Designing a minibinder for a Bacillus collagen-like protein

Target, the Bacillus collagen-like protein: MNVLDRCKEFHFPCAFPPFTPGVTGPTGATGPTGATGLTGSTGSTGATGLTGPTGPTGATGSTGSTGATGPTLPLVVMTAIKSGAQSTTGVITSWTEQVDTATSFNSVTGVYTIPTTGYYNIEATFRVIVDPEGTVGWIGSILVNGLDVASGFQFLEPNTVTANDTTLTLAKVESLNVGDQVQLNINLDSSPTGMLQGGVDTTFSIFRIT

Starting binder: GGLKLVVSPEILEILEESSEKVIELLERLNKAKSAEEIFKEIKKFIEKDEDREKLREVMRKLQKKGLNLIFKRKD

Structure prediction before any mutation:
């Protein structure tokens, strides 16, 4: 069983955010060879002596310093869980942040404002419970700037004995620009006793891939 | 772009066994621009008990395999 399969089994948001470390720059070039030594002295008085030989070439210079480490991409990660239930159709509001590295999530309104342009993975889980014999039909959606980019629906047989417990998981990779707004939506119009559940059963996660 | 049904081999197998009315519904949903339009079409489809039961059979088969009908915007 791979890591992804185990994550699905436990119903955790198991995103492995991409990390792009900066690389250390290359070592600098070796320095130049040193200067040639001085010419030897002239011979003593009498017959003029020959000029001495040229001295040896100087040592090669030292290797330059290693280049600077390149910049790293900052992590952009948000995870949140729903704070209590919601019985109303519309944007899913009132969240408890678990992580928000870019301080870009408004947990009251449920709006994530994209802090930097790039490709993002958006993940959502929804759990809706509908009373026994109640109509079961609901839609969960991921919205970007108010428009659906992913939606799924549940349409289930009524359970006459116990409540109908239904779930949906959505994921969408989007190319997003700074300032784009991401939010989750629930439509309960065909499940009037439907209640979106709070806690770890309803989650919102987003992270930048590049 | 509108929302398009995400089709896997498992989903396709279930849909090929379904009634023509359910397939026609899904084709109309594939033209939807929003989740609201999807919901309006579903509500209209399920007004008749026979049609509602045909859709429920498909949904039951999907649920048994841990699948959902998911619609995504194509970029």
């Amino acid at each position: 069983m791979n890591v992804l399969d185990r994550c699905k089994e436990f119903h955790f948001p198991c995103a492995f955010p991409p990390f792009t470390p900066g690389v250390t720059g290359p070592t600098g070039a070796t320095g130049p060879t040193g200067a040639t030594g001085l010419t030897g002295s002239t011979g003593s008085t009498g017959a003029t002596g020959l000029t001495g030989p040229t001295g040896p070439t100087g040592a090669t210079g030292s290797t330059g310093s290693t280049g600077a480490t390149g910049p790293t991409l900052p992590l952009v990660v948000m995870t949140a869980i729903k704070s209590g239930a919601q019985s109303t159709t519309g944007v899913i509001t009132s969240w408890t942040e678990q992580v928000d590295t870019a301080t870009s999530f408004n947990s009251v309104t449920g709006v994530y404002t994209i802090p930097t342009t790039g490709y993002y993975n958006i993940e959502a889980t929804f759990r809706v419970i509908v009373d026994p014999e109640g109509t079961v039909g609901w839609i969960g959606s991921i919205l970007v700037n108010g428009l659906d980019v992913a939606s799924g629906f549940q349409f289930l047989e009524p359970n006459t004995v116990t409540a109908n417990d239904t779930t949906l998981t959505l994921a969408k990779v989007e190319s997003l620009n700074v300032g784009d707004q991401v939010q989750l939506n629930i439509n309960l119009d065909s499940s009037p006793t439907g209640m979106l559940q709070g806690g770890v059963d309803t989650t919102f996660s987003i992270f930048r891939i590049t | 772009g509108g929302l398009k049904l995400v089709v896997s081999p498992e989903i396709l197998e279930i849909l090929e066994e379904s009634s023509e009315k359910v397939i026609e519904l899904l084709e109309r949903l594939n033209k939807a621009k929003s989740a609201e339009e999807i919901f309006k079409e579903i509500k209209k489809f399920i007004e008749k008990d026979e049609d509602r039961e045909k859709l429920r059979e498909v949904m039951r088969k999907l649920q048994k395999k841990g699948l959902n009908l998911i619609f995504k915007r194509k970029d």

All structures and binding effects here are computed, not measured, and may be mistaken.

1. The first variant is L55F+N68Q. In the starting binder, helical Leu55 rests against target Phe155, and loop residue Asn68 hydrogen-bonds to target Gln154 and touches Leu168. With these swaps, predicted binding gets better, and the variant becomes the current lead. Phe55 meets target Phe153, while Gln68 bonds to the backbone of target Thr169. Either aromatic packing or glutamine's longer reach could account for the gain.

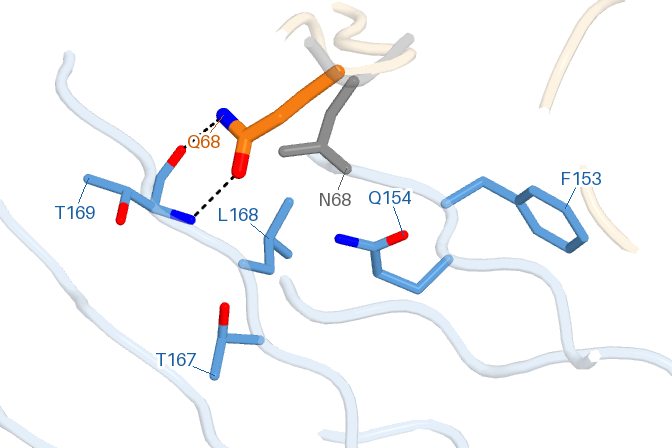
N68Q near target Gln154, Leu168 and Thr169, with the old side chain gray, the new one orange and target residues blue. Only one of the repeated predictions is pictured each time, with dashes for its possible hydrogen bonds; only those that persist from model to model count as bonds in the text.

2. S34Y+M59L+L69Q changes Ser34, which grazes target Asp148; Met59, which covers target Phe153 and Phe155; and strand residue Leu69, which meets Phe153 through both backbone and side chain. Affinity will probably fall sharply. No reliable bound arrangement emerges, but placing polar glutamine against an aromatic patch is one plausible cost.

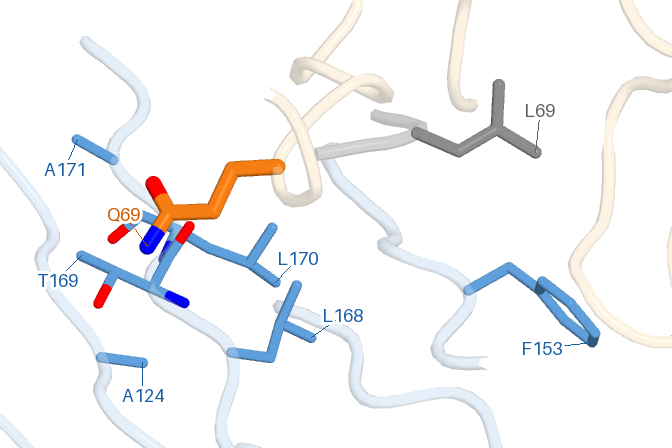
L69Q near target Phe153 and Leu170, overlaid on the earlier design's pose.

3. F71L+R73Y alters Phe71 and Arg73, whose backbones pair with target Ser151 and Val149, respectively. Arg73 also forms a salt bridge with target Glu174. The modelled interaction is badly undermined. The binder cannot be placed with confidence, leaving the cause uncertain, although side chains can help hold a strand in position for pairing.

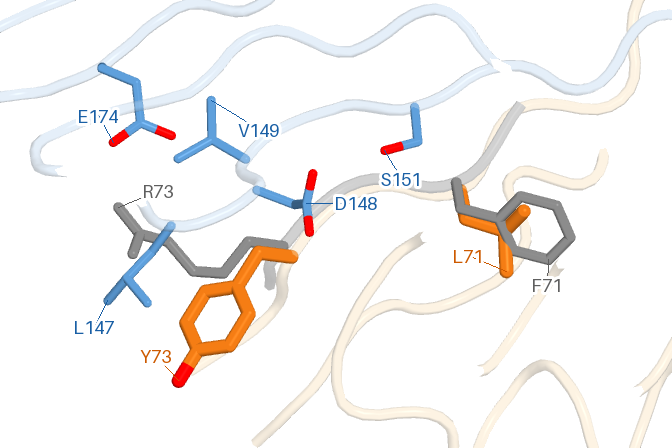
F71L+R73Y near target Val149, Ser151 and Glu174, overlaid on the earlier design's pose.

4. K43R+L69F+R73P replaces Lys43, salt-bridged to target Asp189, along with Leu69 and Arg73, both paired with the target's strand. The model suggests greatly diminished binding. Arg43 keeps the bridge, but Phe69 loses side-chain contact with target Phe153. Pro73 loses both the Glu174 bridge and the Val149 backbone bond. Proline has no amide hydrogen to donate, making it a likely contributor.

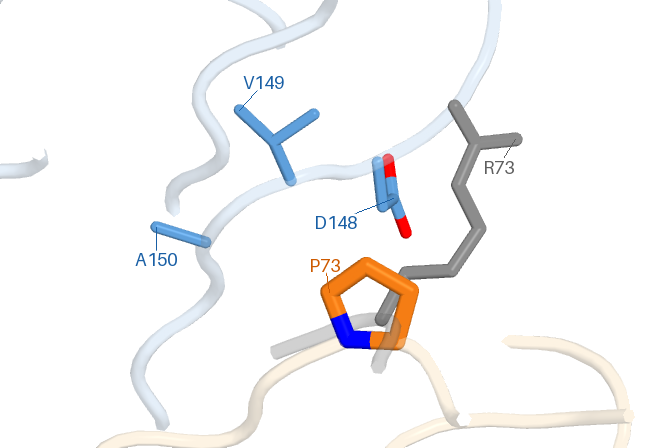
R73P beside target Asp148 and Val149, with the old binder overlaid on the new pose.

5. K43R+R56M+I70Y revisits Lys43 and changes Arg56, which lies against target Phe155 and Pro158, and Ile70, which touches target Leu170. Predicted binding gets much worse. Met56 trades Pro158 for target Glu157. Tyr70 adds contact with target Leu168 and bonds to the Thr169 backbone, while binder Gln68 loses its own bond there. The bulky ring may displace a useful neighbor.

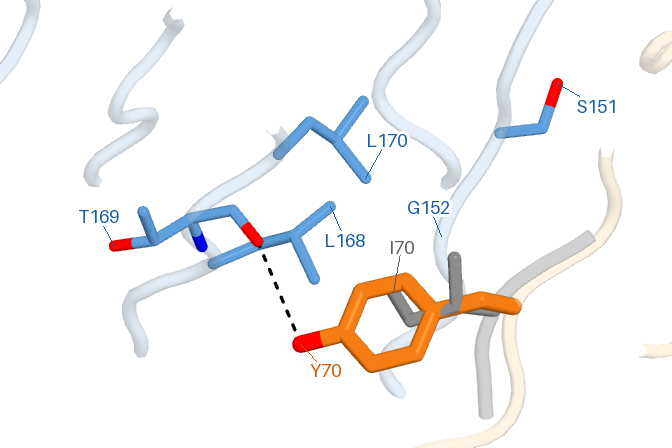
I70Y beside target Leu168, Thr169 and Leu170.

6. In A35S+F39Y+R73G, the outgoing Ala35 touches target Ile139 and bonds through its backbone to Asp148. Phe39 spreads across target Gly137, Trp138, Ile139, Phe153, Asn187 and Asp189, and Arg73 holds Val149 and Glu174. Affinity will probably decrease. Ser35 gains hydrogen bonds to target Ser141 and Asp148, and Tyr39 to Ser190, but Gly73 keeps only its backbone bond. The new polar contacts may not repay the lost packing and the cost of shedding water.

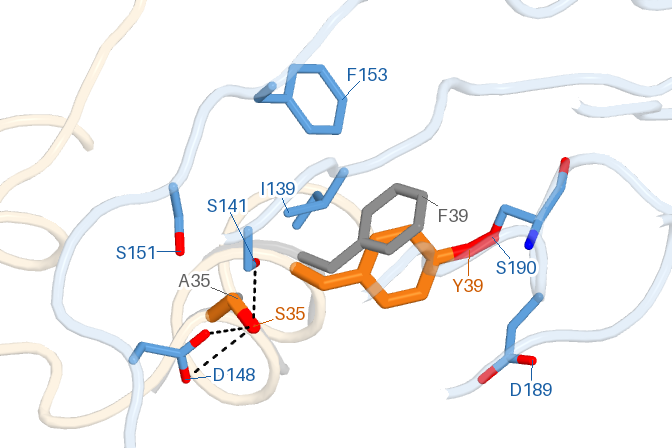
A35S+F39Y near target Ile139, Ser141, Asp148 and Ser190.

7. L12Q+A35G+F39L shrinks the same two helical residues by target Ile139 and replaces Leu12, which has no lasting target contact. The modelled interaction is reinforced, and this variant becomes the current lead. Gly35 retains the Asp148 bond, Leu39 touches target Ile139, Phe153 and Ser190, and Gln12 stays off the interface. Binder Lys43 moves from target Asp189 to Ser190, and binder Gln63 bonds to the Phe155 backbone. Smaller side chains may let the helix settle more comfortably.

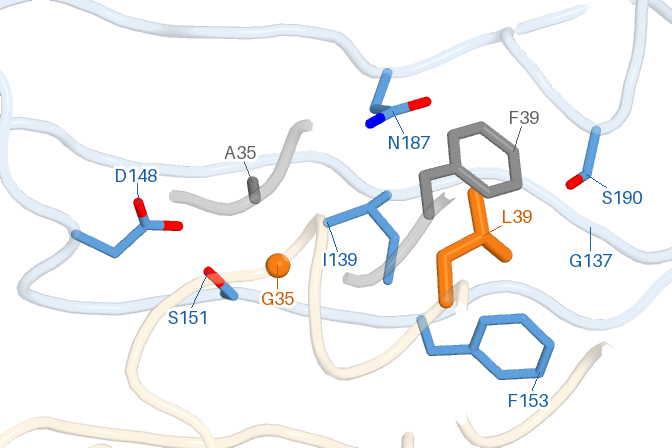
A35G+F39L near target Ile139, Asp148, Phe153 and Ser190.

8. S34T+K43M+Q63K changes Ser34, at the edge of target Asp148, and two hydrogen-bonding residues: Lys43, by target Val136 and Ser190, and Gln63, by Phe155. The model suggests little effect on binding, so the current lead stands. Thr34 touches Asp148 and Met43 keeps the packing, but both hydrogen bonds vanish, as does binder Arg73's bridge to target Glu174. These polar links appear dispensable or readily offset.

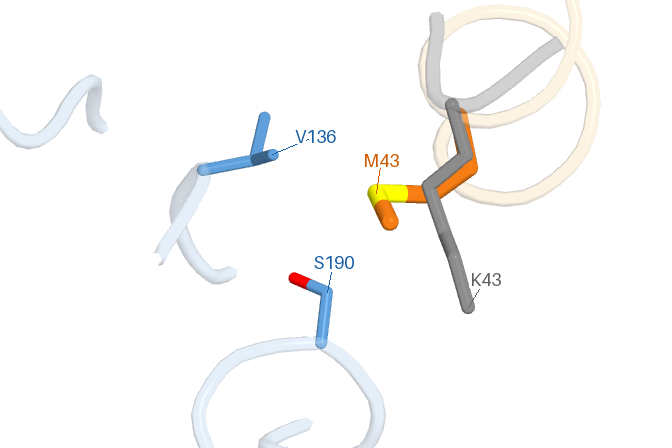
K43M beside target Val136 and Ser190.

9. L26V+L69M+F71Y alters Leu26, away from the interface, and Leu69 and Phe71, paired with target Phe153 and Ser151. Predicted binding gets worse. Both backbone bonds survive, but Met69 lacks side-chain contact with Phe153, and binder Gln68 shifts from target Thr169 to Thr167. The strand may sit less well, although a change within the binder at Val26 could also matter.

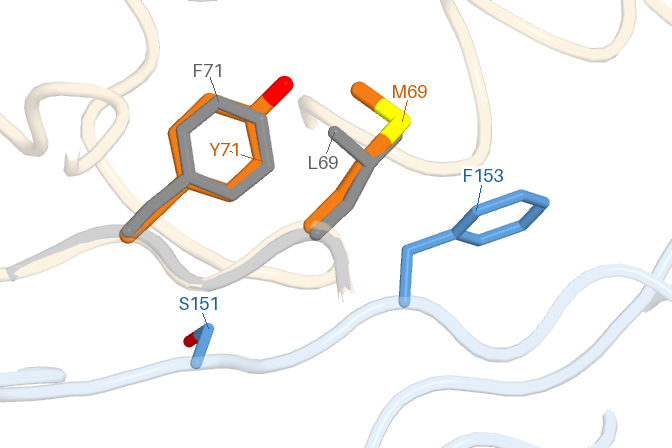
L69M+F71Y beside target Ser151 and Phe153.

10. E50K+L69M+I70V changes Glu50, a loop residue without steady target contact, Leu69 on target Phe153, and Ile70 on Leu170. Affinity will probably increase, and the variant becomes the current lead. This time Met69 keeps both kinds of contact with Phe153. Val70 still reaches Leu170, and Lys50 remains uninvolved. The contacts barely explain the gain, but methionine's differing results suggest that the accompanying swaps matter.

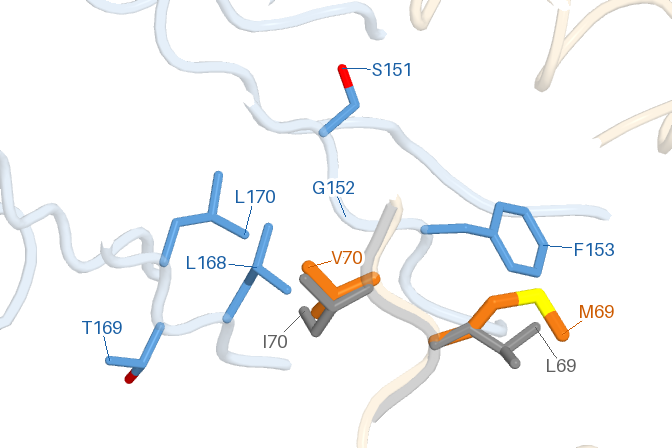
L69M+I70V near target Phe153 and Leu170.

11. S8I+S34H+L39M replaces Ser8, off the interface; Ser34, just reaching target Asp148; and Leu39, seated among target Ile139, Phe153, Asn187 and Ser190. The modelled interaction is undermined. Ile8 brushes target Glu9, His34 bonds to Asp148, and Met39 extends to Gly137 and Trp138 but leaves Asn187. Compact leucine may suit this site better than flexible methionine.

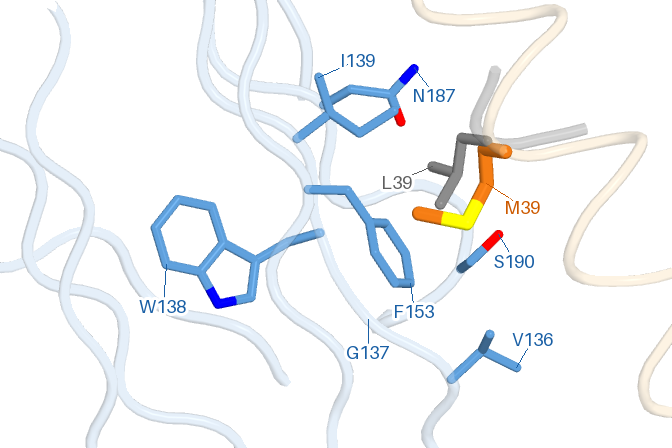
L39M near target Gly137, Trp138, Ile139 and Phe153.

12. L5Y+R60N changes Leu5, which has no steady target contact, and Arg60, which is salt-bridged to target Glu157. According to the model, binding is likely much diminished. Asn60 only skims target Leu156, and Tyr5 finds no partner. The binder shifts, its Leu3 leaving target Asp148 and Val149 and its Leu39 leaving Phe153. Short, neutral asparagine probably removes an anchor, though Tyr5 could also disturb the fold.

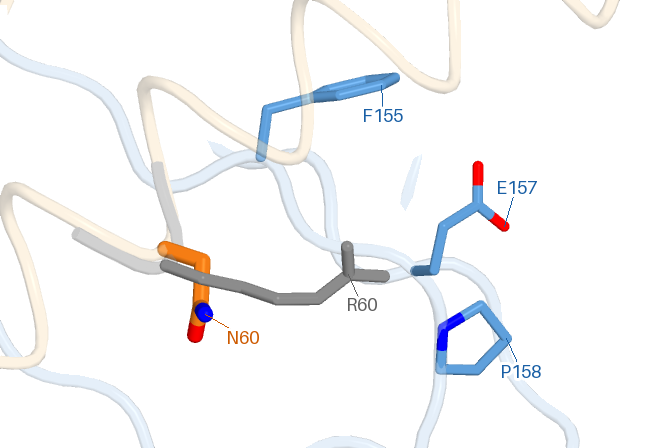
R60N near target Phe155, Glu157 and Pro158.

13. K33R+K72R replaces Lys33, on the fringe of target Asp148, and Lys72, which bonds to the backbone of target Ala171 and lies along Lys172. Predicted binding stays about where it was, and the current lead is kept. Both arginines reproduce these contacts, as suits a similarly long, positive side chain. Binder Asp75 loses its bridge to target Lys172 without evident cost.

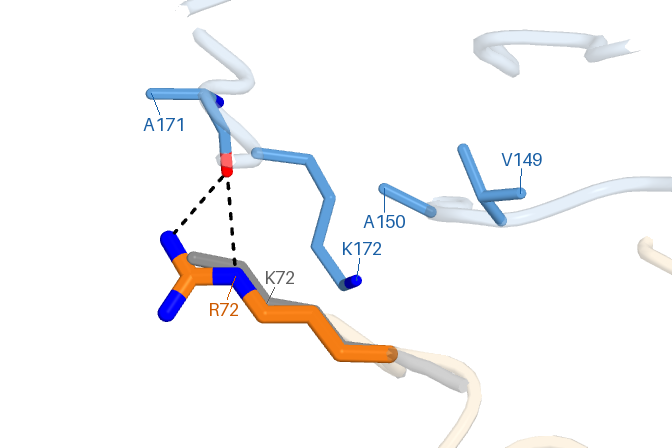
K72R beside target Ala171 and Lys172.

14. I46T+F71V+D75Q alters Ile46, against target Val136; Phe71, paired with target Ser151; and terminal Asp75, between target Lys172 and Glu174. Affinity will probably drop steeply. The model finds no dependable docking arrangement. As in variant 3, Phe71 gives way to a smaller residue, hinting that its ring supports the binder's structure, though threonine also makes position 46 less hydrophobic.

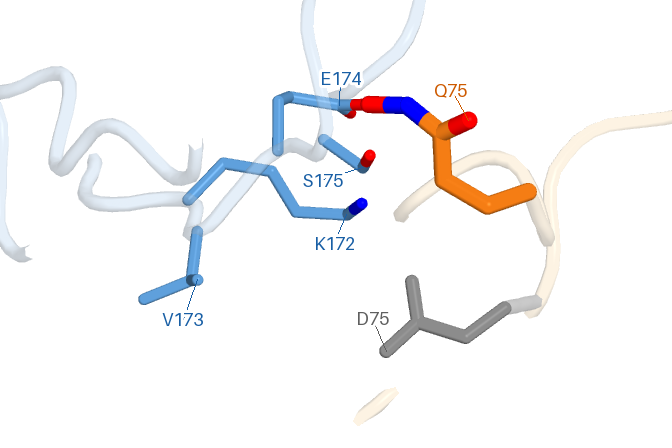
D75Q near target Lys172 and Glu174.

15. V6M+L39V+Q68D changes Val6, off the interface, Leu39, in its site by target Ile139 and Phe153, and Gln68, bonded to target Thr169. The modelled interaction is severely undermined. Met6 makes no lasting contact, and Val39 reaches only Ile139. Asp68 returns to target Gln154 and Leu168, the partners of the original asparagine. Valine is probably too short, and the new charge at position 68 may add a penalty.

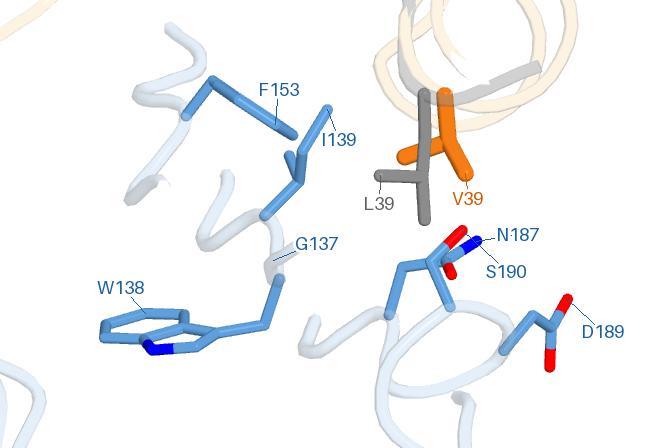
L39V near target Ile139, Phe153, Asn187 and Ser190.

16. V6Y+I42F+V70Y puts aromatic rings in place of Val6, which lacks a target partner, Ile42 on target Phe153, and Val70 on Leu170. The model points to far weaker binding. It offers no trustworthy complex to inspect, but crowding is plausible, and Tyr70 also accompanies the large loss in variant 5.

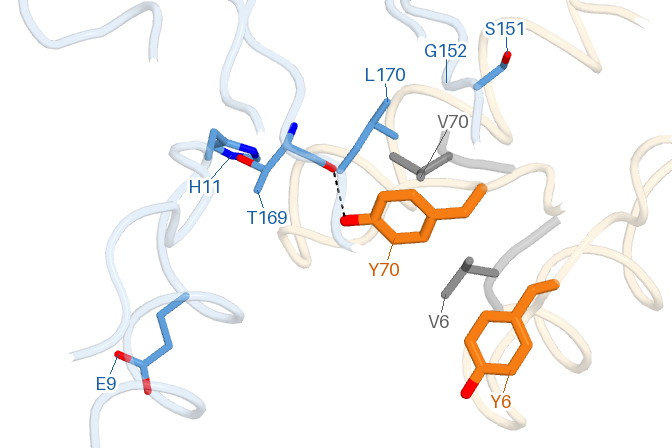
V6Y+V70Y with target Glu9, His11, Thr169 and Leu170.

17. K61R+D75N changes Lys61, which has no steady target contact, and Asp75, attracted to target Lys172 but close to the like-charged Glu174. Predicted binding is essentially unchanged, so the current lead remains. Arg61 stays clear of the target, and Asn75 hydrogen-bonds to Lys172. Losing an attraction and a repulsion together may roughly cancel.

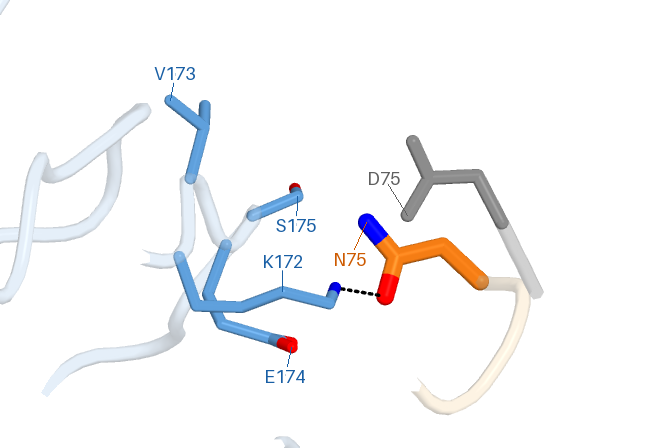
D75N beside target Lys172 and Glu174.

18. K43M+R56F+R73D removes three positive side chains: Lys43 by target Val136, Arg56 by Phe155 and Pro158, and Arg73 by Val149 and Glu174. Affinity will probably decrease greatly. Asp73 bridges to target Lys172 but faces the negative Glu174, while Phe56 leaves Phe155. The binder shifts, and its Met69 loses the backbone bond to target Phe153. Met43 is tolerated in variant 8, so the other two swaps are likelier causes.

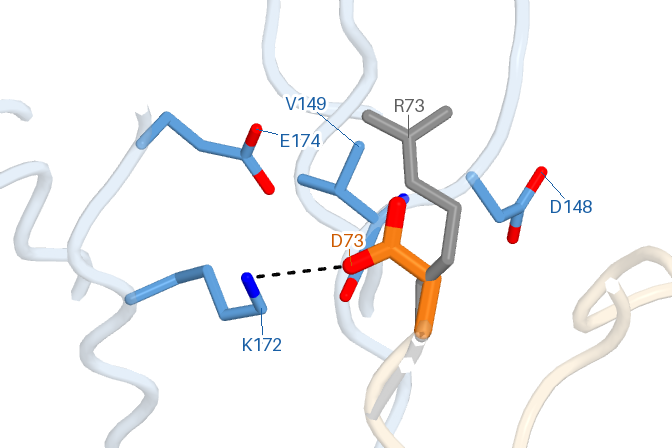
R73D near target Val149, Lys172 and Glu174.

The best design overall is variant 10, carrying L12Q+A35G+F39L+E50K+L55F+N68Q+L69M+I70V. It is predicted to bind far better than the starting binder, with a confidently modelled interface.

Final binder: GGLKLVVSPEIQEILEESSEKVIELLERLNKAKSGEEILKEIKKFIEKDKDREKFREVMRKLQKKGLQMVFKRKD

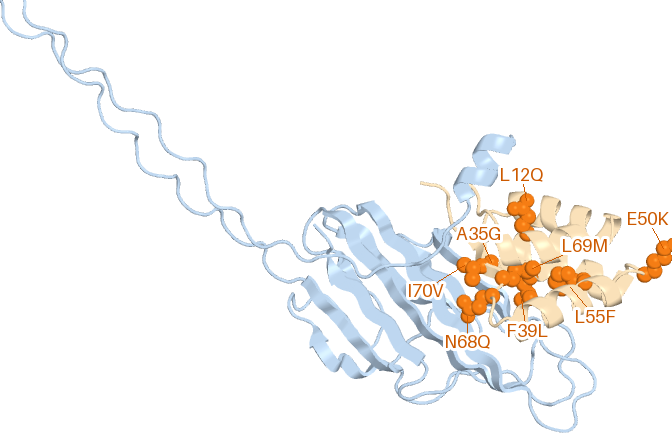
The final complex, with the target pale blue, the binder pale orange and side chains that differ from the start as orange spheres.

The predictions favor a binder that pairs with the target's strand, with backbone bonds from binder positions 69, 71 and 73 to target Phe153, Ser151 and Val149. Along this stretch they prefer Gln68, methionine or leucine at 69, a compact hydrophobe at 70 against target Leu170, Phe71, lysine or arginine at 72, and Arg73.

They also favor nonpolar cover for target Ile139, Phe153 and Phe155, supplied by binder Ile38, Leu39, Ile42, Phe55 and Met59. Tiny Gly35 sits by target Asp148, and long, positive Arg56 and Arg60 lie by target Pro158 and Glu157. Binder positions 43, 63 and 75 appear more forgiving.

Because every variant combines swaps, the cautions apply to combinations. The predictions disfavor those that put tyrosine at 70, replace Phe71 or Arg73, shorten Leu39 to valine, or remove the positive charge at 56 or 60. Extra hydrogen bonds alone do not ensure better predicted binding.